A nanobody against a DUF4625 domain-containing protein

The surface that this nanobody covered was a stretch of beta strands and neighbouring loops on the DUF4625 domain-containing protein of Mariniphaga sediminis. It offered histidines, small hydrophobic side chains, charges of both signs and backbone groups open to hydrogen bonding. All structures here were computed, and every gain or loss in binding was a prediction rather than a measurement.

The target sequence was: MKTKLFLLALTLTTALFFTSCNDEDEIPRPEITGFELGIDNNKTGHIGHDVHVDAKITAPGKIEKVRVVIHPEGEHESKSATFLSEEEEWKVDSIYTEFSGLKNATFHKHIDIPDYAKEGDYHFHFIVTDMEGNQASLDEELEIMHGDGHSH

The starting nanobody was: QVQLVESGGGSVQAGGSLRLSCAASGSTSSIYARGWFRQAPGKEREGVAALYKILDLTYYANSVKGRFTVSLDNAKNTVYLQMNSLKPEDTALYYCAARRGLYNYLDEEENYLYWGQGTQVTVSA

Backbone model:
Amino acid sequence: MKTKLFLLALTLTTALFFTSCNDEDEIPRPEITGFELGIDNNKTGHIGHDVHVDAKITAPGKIEKVRVVIHPEGEHESKSATFLSEEEEWKVDSIYTEFSGLKNATFHKHIDIPDYAKEGDYHFHFIVTDMEGNQASLDEELEIMHGDGHSH
Amino acid sequence: QVQLVESGGGSVQAGGSLRLSCAASGSTSSIYARGWFRQAPGKEREGVAALYKILDLTYYANSVKGRFTVSLDNAKNTVYLQMNSLKPEDTALYYCAARRGLYNYLDEEENYLYWGQGTQVTVSA
């Protein structure tokens, strides 16, 4: 819960002494809206094809970068995730700077899913950093499917 | 079930340093991020610092930027808060917390599922 201290607004006459004080003029953090992952926001992708990512970004502090991360489920902060690094695992960690300096942007990208990607559940992260150093992000689960049979 | 146990609190004079530790145990494979929160008497609890390690994302409250550093030792399953250049206004009960996933902001306590009991930090003038 944001604890930004607001002036008591019981009376209009108390609105006076914002004056000389600007310490409550924090630049709002970025916001991500209209997010879509996969066709019709279905959060799926197919090996050998792509998955699209759409989002509207509002950043009063001006966008510095957008970062998209995709990694297999089970890669947490724990050490167990590092034991998978030698296998041919599909991972994405892409940084987009073409929106730098903008206060508003529409992110629209297609991310290829290579033939070597394994079927299963992945975590998708979308992170916006503004030039004030503030961040906003969202997580999604992304299911990657193999077209020639998924056995359990 | 994740249990979090803080340690390292205490009393220090202004300008001093303390290092808080928070050891996690139990089903910790579900933890994505760890945070430190604090509550001074008569105030609402606020986020101080947080770390989403696999994404290398950090949060610091403006009042502590440049003075506090959050870090994680995976081998010890322990998150730390190094607090330097301490001020009397840093006096508070400090809580360790842990969460799954990242939606919106790292400092939003509503997203933290697991909490320690807190460790007191007192900074005298």

Numbering ran sequentially along each chain, not by an antibody scheme. In the starting binder's CDR1, Tyr32 lay against target His76 and His123, and Arg34 formed a salt bridge with target Glu77. In CDR2, Ile54 met target Glu75, while Leu55 and Leu57 covered target Val69, His125 and Ile127. CDR3 paired its backbone with target Ser137 and Asp139, and its Tyr105 and Asp107 both reached target Arg29. Each candidate carried substitutions in the binder and was compared with its parent, the best design up to that point.

1. With p.Ile54Tyr and p.Tyr103Ser, the candidate was predicted to bind far more weakly. Ile54 had rested against target Glu75, and Tyr103 had only grazed target Ser137 and Asp139. The new complex could not be modelled reliably, so neither substitution could be singled out, and the starting design remained the parent.

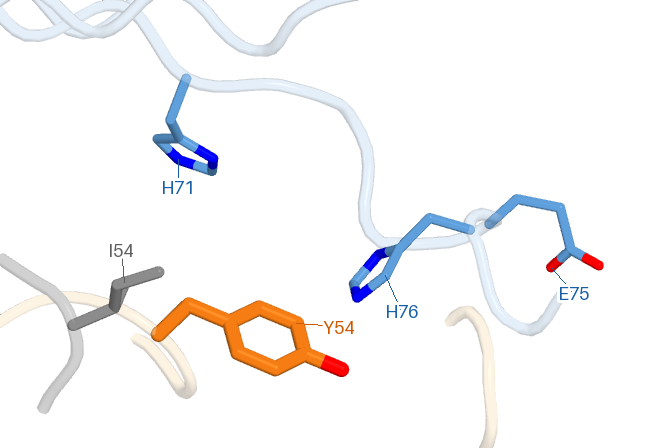
The substitution p.Ile54Tyr, with the old side chain gray, the new one orange, and target His71, Glu75 and His76 blue. The close-ups each come from a single predicted structure, whose polar contacts are dashed; a bond that most other predictions lack is treated as absent in the text.

2. The pair p.Leu57Val and p.Gly101Leu came out behind in the prediction. Leu57 had leaned on target Ile127, and Gly101 had brushed target Asp139. Valine may have fallen short, or leucine may have crowded the loop, but the candidate's placement was too uncertain to tell.

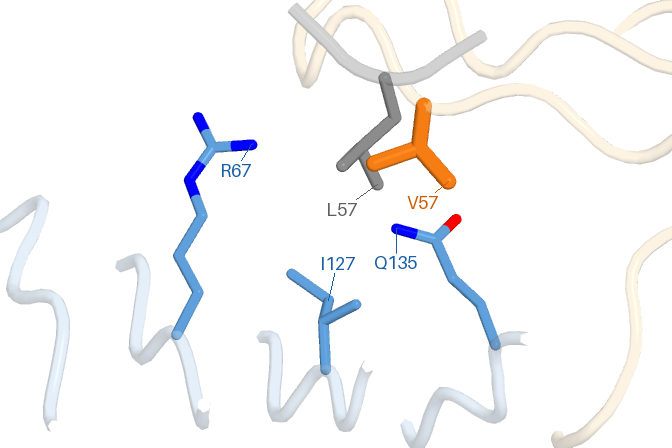
The substitution p.Leu57Val beside target Arg67, Ile127 and Gln135.

3. Combining p.Leu102Tyr, p.Tyr103Ser and p.Asn104Gly gave a candidate predicted to bind more tightly. Ser103 nestled against target Leu138 and hydrogen-bonded to the backbone of target Asp139, where tyrosine had made little contact. Tyr102 and Gly104 still bonded through their backbones to target Asp139 and Ser137, respectively, and binder Tyr52 gained a hydrogen bond to that aspartate. Smaller side chains at 103 and 104 may have fitted the strand better. This became the parent.

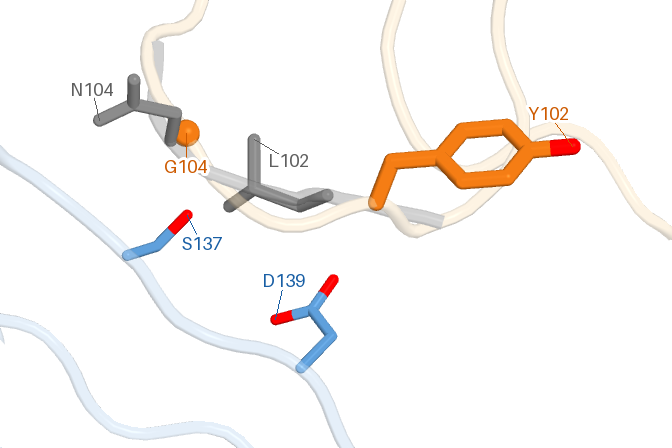
The substitutions p.Asn104Gly and p.Leu102Tyr with target Ser137 and Asp139.

4. The set p.Tyr52Met, p.Ile54Arg, p.Gly104Ser and p.Asp107Glu fell far behind in the prediction, with no dependable placement. Methionine could not reproduce the hydroxyl bond from Tyr52 to target Asp139, and arginine brought charge where Ile54 had met target His71 and His76. Either might have mattered, as might the CDR3 changes.

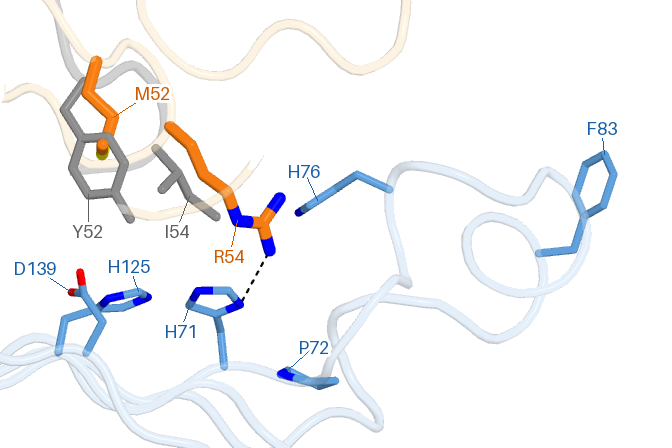
The substitutions p.Ile54Arg and p.Tyr52Met among target His71, His76, His125 and Asp139.

5. A candidate bearing p.Ile54Tyr, p.Glu108Asp and p.Leu113Glu was predicted to bind more weakly. Tyr54 gave up isoleucine's contacts with target His71 and His76 and only skimmed target Glu75, while positions 108 and 113 stayed off the interface. The binder shifted, gaining a salt bridge from its Arg99 to target Asp139 but losing hydrogen bonds to target His123 and Arg67.

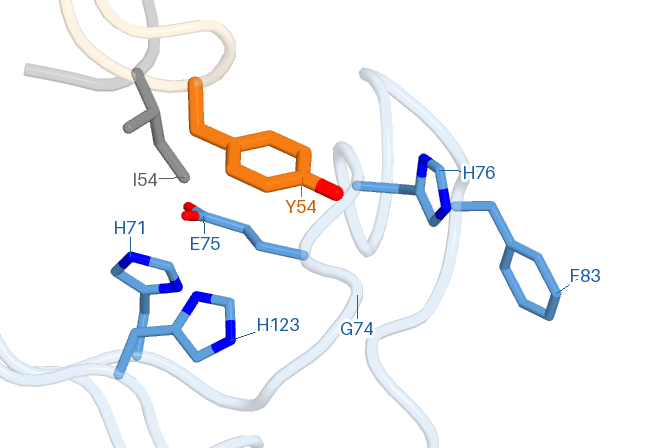
The substitution p.Ile54Tyr near target His71, Glu75, His76 and His123.

6. Together, p.Tyr32Asp, p.Tyr52Lys, p.Tyr59Leu and p.Tyr105Asn came out far behind in the prediction. Tyr32 had covered target His71 and His123, Tyr52 target His125, and Tyr105 target Arg29, Gln135 and Ala136. Removing so much aromatic surface was a plausible cause, though no trustworthy arrangement emerged.

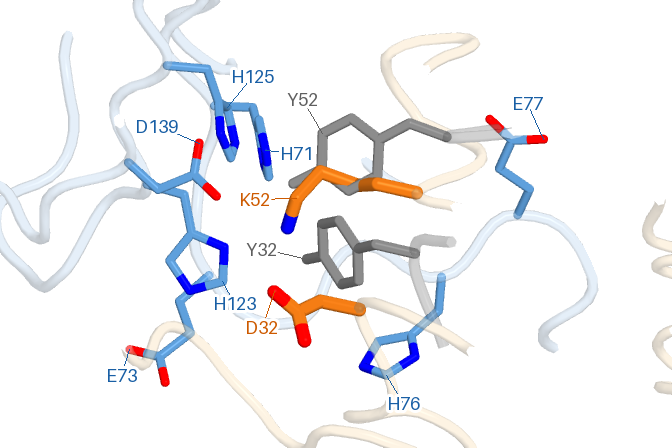
The substitutions p.Tyr32Asp and p.Tyr52Lys with target His71, His123, His125 and Asp139.

7. After p.Tyr32Ser and p.Ile54Tyr, the nanobody was predicted to bind much more weakly. Both original residues had touched target His71, and Tyr32 had hydrogen-bonded to target His123. Changing both may have loosened the hold on these histidines, but the new contacts could not be established.

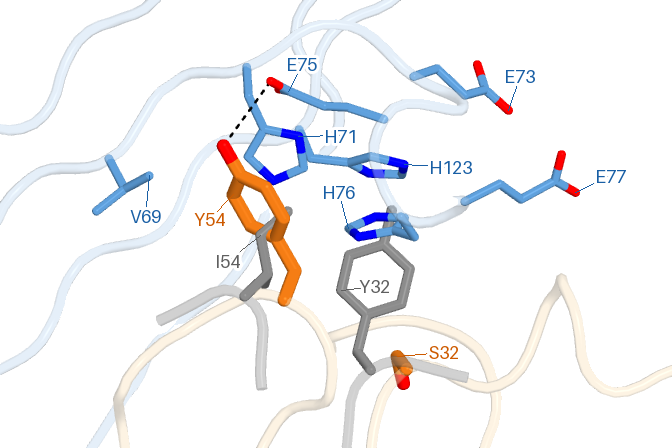
The substitutions p.Ile54Tyr and p.Tyr32Ser around target His71, His76 and His123.

8. The substitutions p.Tyr32Lys, p.Tyr52Phe and p.Lys53Pro left the candidate behind in the prediction. Lys32 kept none of tyrosine's contacts with target His71 and His123. Phe52 still lay against target His125 but lacked the hydroxyl that had bonded to target Asp139, and Pro53 scarcely reached target Glu77. The lost contacts apparently went uncompensated.

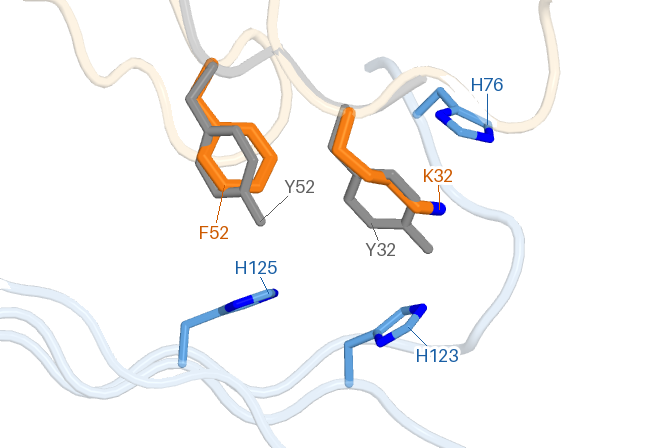
The substitutions p.Tyr32Lys and p.Tyr52Phe near target His76, His123 and His125, with the old binder laid onto the new pose.

9. For p.Ile54Leu, p.Leu57Pro and p.Ser103Asn, the prediction was far weaker binding, without a settled position on the target. Leu57 had contacted target Ile127 and Gln135, and proline there could have distorted the backbone. Asparagine may also have been too large for serine's place beside target Leu138 and Asp139.

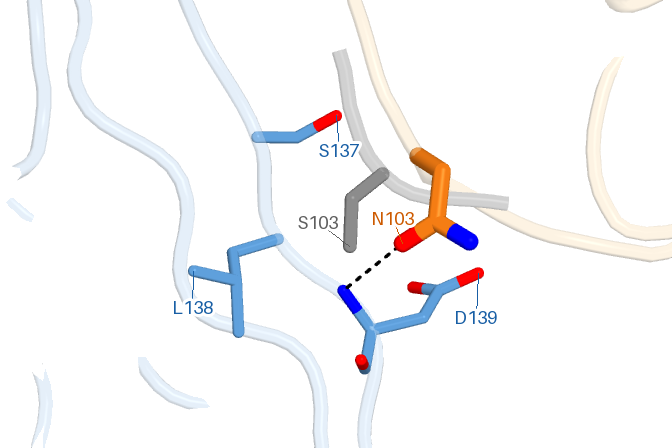
The substitution p.Ser103Asn alongside target Ser137, Leu138 and Asp139.

10. Carrying p.Tyr32Gln, p.Ser103His and p.Tyr105Phe, the candidate came out far behind in the prediction. Each substitution removed a hydroxyl from a residue that had hydrogen-bonded to the target, at His123, the Asp139 backbone and the Pro30 backbone, respectively. That suggested a cause, although the modelled complex was unreliable.

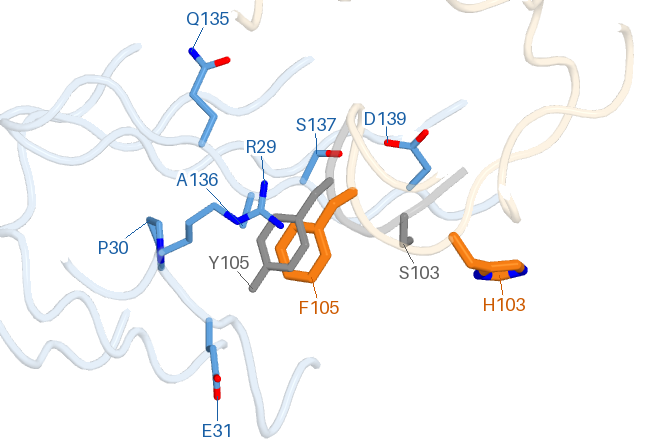
The substitutions p.Tyr105Phe and p.Ser103His near target Arg29, Pro30 and Asp139, with the candidate laid onto the parent's pose.

11. The trio p.Tyr59His, p.Ser103Ala and p.Asp107Thr was predicted to bind far more weakly. Alanine lacked serine's hydroxyl for the backbone of target Asp139, and threonine lacked the charge for a salt bridge with target Arg29. Both losses probably hurt, but the binder could not be placed with confidence.

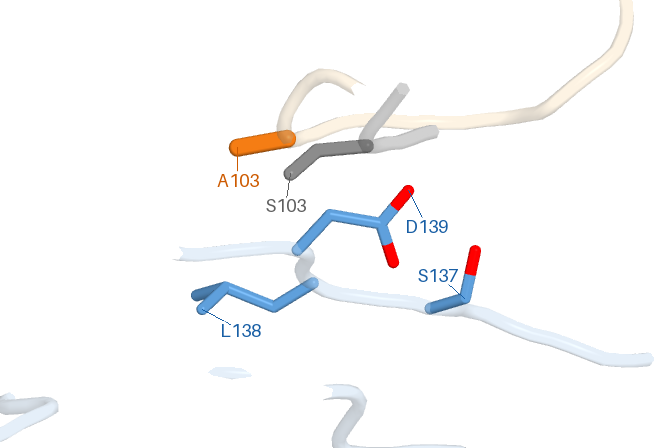
The substitution p.Ser103Ala next to target Ser137, Leu138 and Asp139.

12. With p.Lys53Pro and p.Ile54Tyr, the candidate came out ahead in the prediction. The binder shifted, and Tyr54 kept isoleucine's contacts with target His71 and His76 while also lying against target Glu75 and hydrogen-bonding to it. Pro53 made no lasting contact. Since earlier Tyr54 candidates had lost, proline may have shaped the loop to suit the ring, though they had carried other substitutions too. Both changes were carried forward.

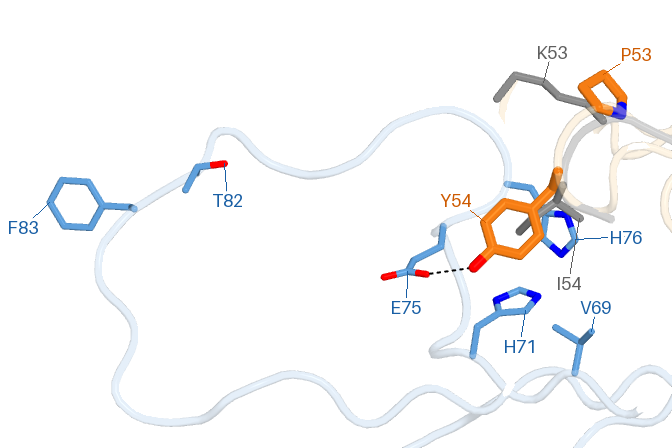
The substitutions p.Ile54Tyr and p.Lys53Pro with target His71, Glu75 and His76.

13. Introducing p.Tyr52Leu, p.Leu55His and p.Gly104Ala put the candidate far behind in the prediction. Tyr52 had bonded to target His76, Leu55 had covered target Val69 and His125, and Gly104 had paired with the backbone of target Ser137. Polar histidine may have suited leucine's site poorly, but no reliable structure supported that reading.

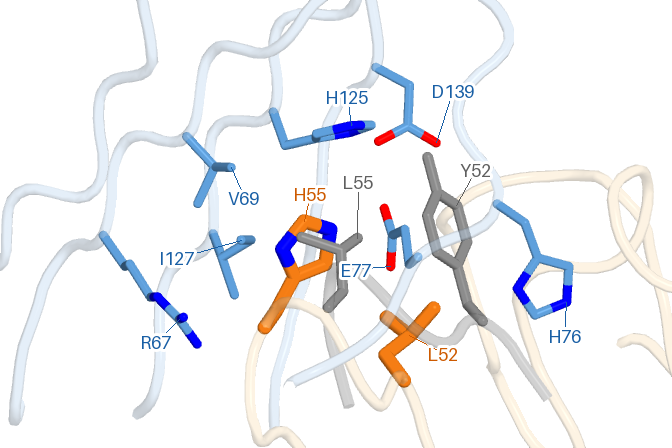
The substitutions p.Leu55His and p.Tyr52Leu among target Arg67, Val69, His76 and His125.

14. The combination p.Tyr32Ser, p.Arg100Pro, p.Glu108Asp and p.Asn111Glu was predicted to bind more tightly. Ser32 surrendered tyrosine's contacts with target His76 and His123, and the other positions had no steady contact before or after. The contacts therefore did not explain the gain. All four substitutions passed into the new parent.

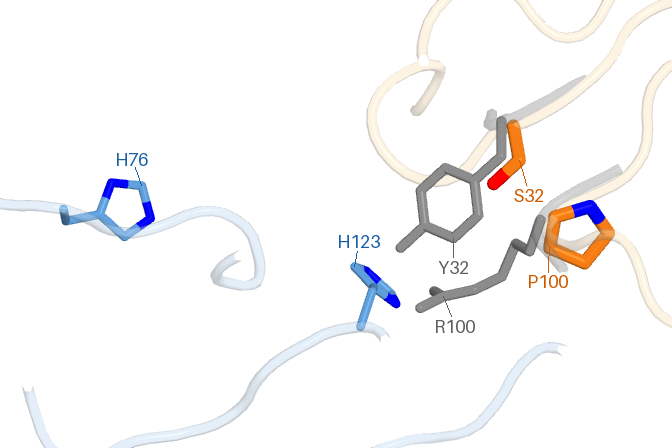
The substitutions p.Tyr32Ser and p.Arg100Pro with target His76 and His123.

15. A candidate with p.Ala33Gly, p.Tyr52Phe and p.Leu113Glu came out far ahead in the prediction. None of the new residues steadily touched the target. However, binder Tyr102 settled against target His125 and Asp139, and binder Ser103 gained a backbone hydrogen bond to that aspartate, while binder Leu57 left target Ile127. The benefit may thus have been indirect, through the seating of CDR3. This became the parent.

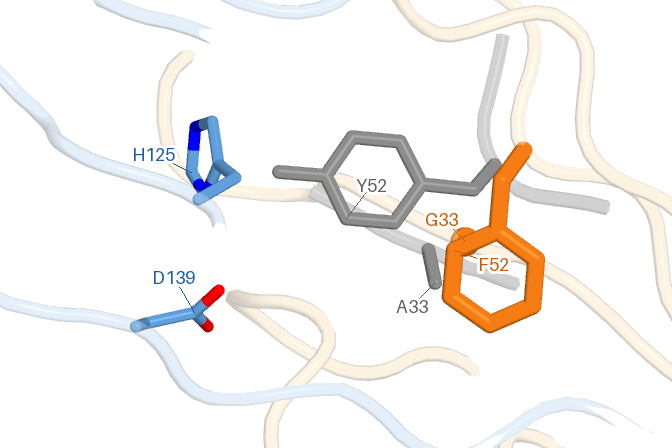
The substitutions p.Tyr52Phe and p.Ala33Gly with target His125 and Asp139.

16. Given p.Pro53Asn, p.Tyr54Arg, p.Tyr102Asn and p.Tyr105Glu, the nanobody was predicted to bind much more weakly. Pro53 had by then met target Glu77, while the tyrosines had lain against target His71, His125 and Arg29, respectively. Losing those broad rings probably stripped away important packing, although the resulting arrangement was uncertain.

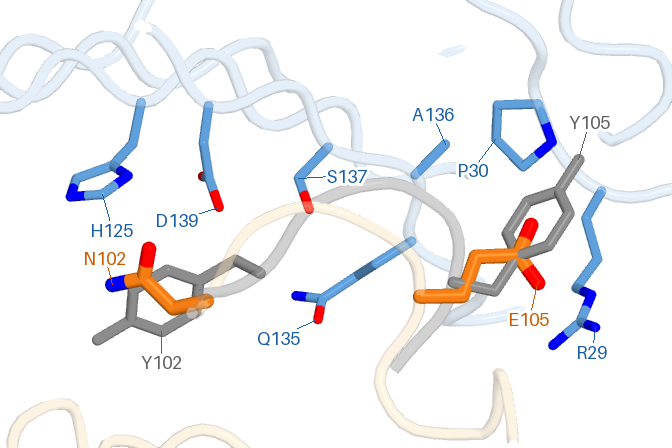
The substitutions p.Tyr105Glu and p.Tyr102Asn near target Arg29, His125 and Asp139, with the candidate laid onto the parent's pose.

17. Restoring starting residues through p.Ser32Tyr, p.Tyr102Leu and p.Ser103Tyr left the candidate far behind in the prediction. Tyr32 regained target His76, and Leu102 met target Ile127 and Ser137 instead of His125. Tyr103 leaned on target Leu138 but lost serine's hydrogen bonds to target Asp139. The added packing apparently could not replace that polar fit.

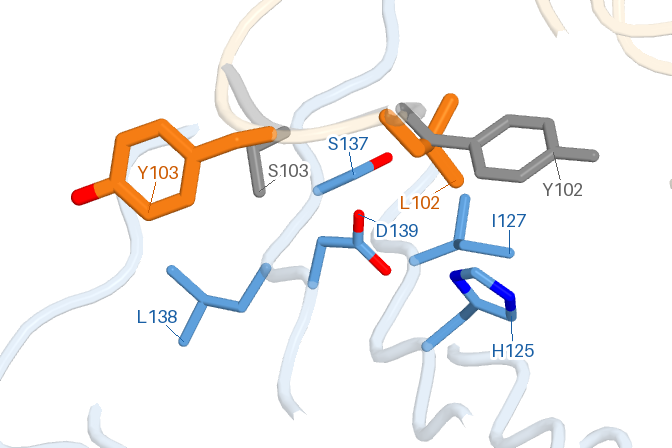
The substitutions p.Tyr102Leu and p.Ser103Tyr beside target His125, Ile127, Leu138 and Asp139.

18. The set p.Ser30Met, p.Pro53Ala and p.Ser103Tyr was predicted to bind far more weakly. Met30 hardly reached target His76, and Ala53 lost proline's contact with target Glu77. Tyr103 again traded hydrogen bonds with target Asp139 for contact with target Leu138. The repetition pointed to position 103, though it was never changed alone.

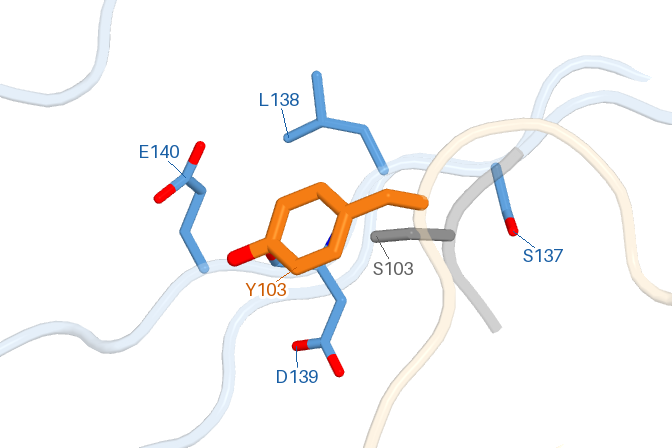
The substitution p.Ser103Tyr along target Ser137, Leu138, Asp139 and Glu140.

The best design overall was candidate 15, predicted to bind far more tightly than the start, with a confidently modelled interface. Its sequence was: QVQLVESGGGSVQAGGSLRLSCAASGSTSSISGRGWFRQAPGKEREGVAALFPYLDLTYYANSVKGRFTVSLDNAKNTVYLQMNSLKPEDTALYYCAARPGYSGYLDDEEEYEYWGQGTQVTVSA

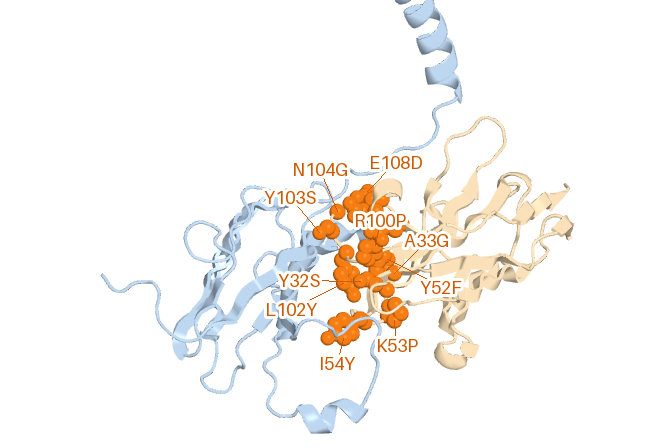
The whole final complex, with the target pale blue, the binder pale orange and side chains that differ from the start as orange spheres.

The predictions favored a CDR3 fitted closely to the target strand from Ser137 to Asp139. That meant an aromatic Tyr102 against target His125, a small, hydroxyl-bearing Ser103 bonded to target Asp139, and Gly104 paired with the backbone of target Ser137. Next to them, the ring of binder Tyr105 and the negative charge of binder Asp107 held target Arg29, with the tyrosine also bonding to the backbone of target Pro30.

In the binder's CDR2, they favored hydrophobic Leu55 over target Val69 and His125, and Tyr54 against target His71 and Glu75 when Pro53 preceded it. CDR1 supplied positively charged Arg34 for target Glu77 and the backbone of Ser29 for target His76. Binder Gly33, Phe52 and Glu113 were favored as a group despite making no steady contact.

The changes to avoid, by these predictions, were enlarging binder position 103 or removing its hydroxyl, replacing the tyrosines at 54, 102 and 105 with charged or small polar residues, and giving up Leu55 or Asp107. Because substitutions always came in groups, each preference remained an inference that depended on the surrounding loops.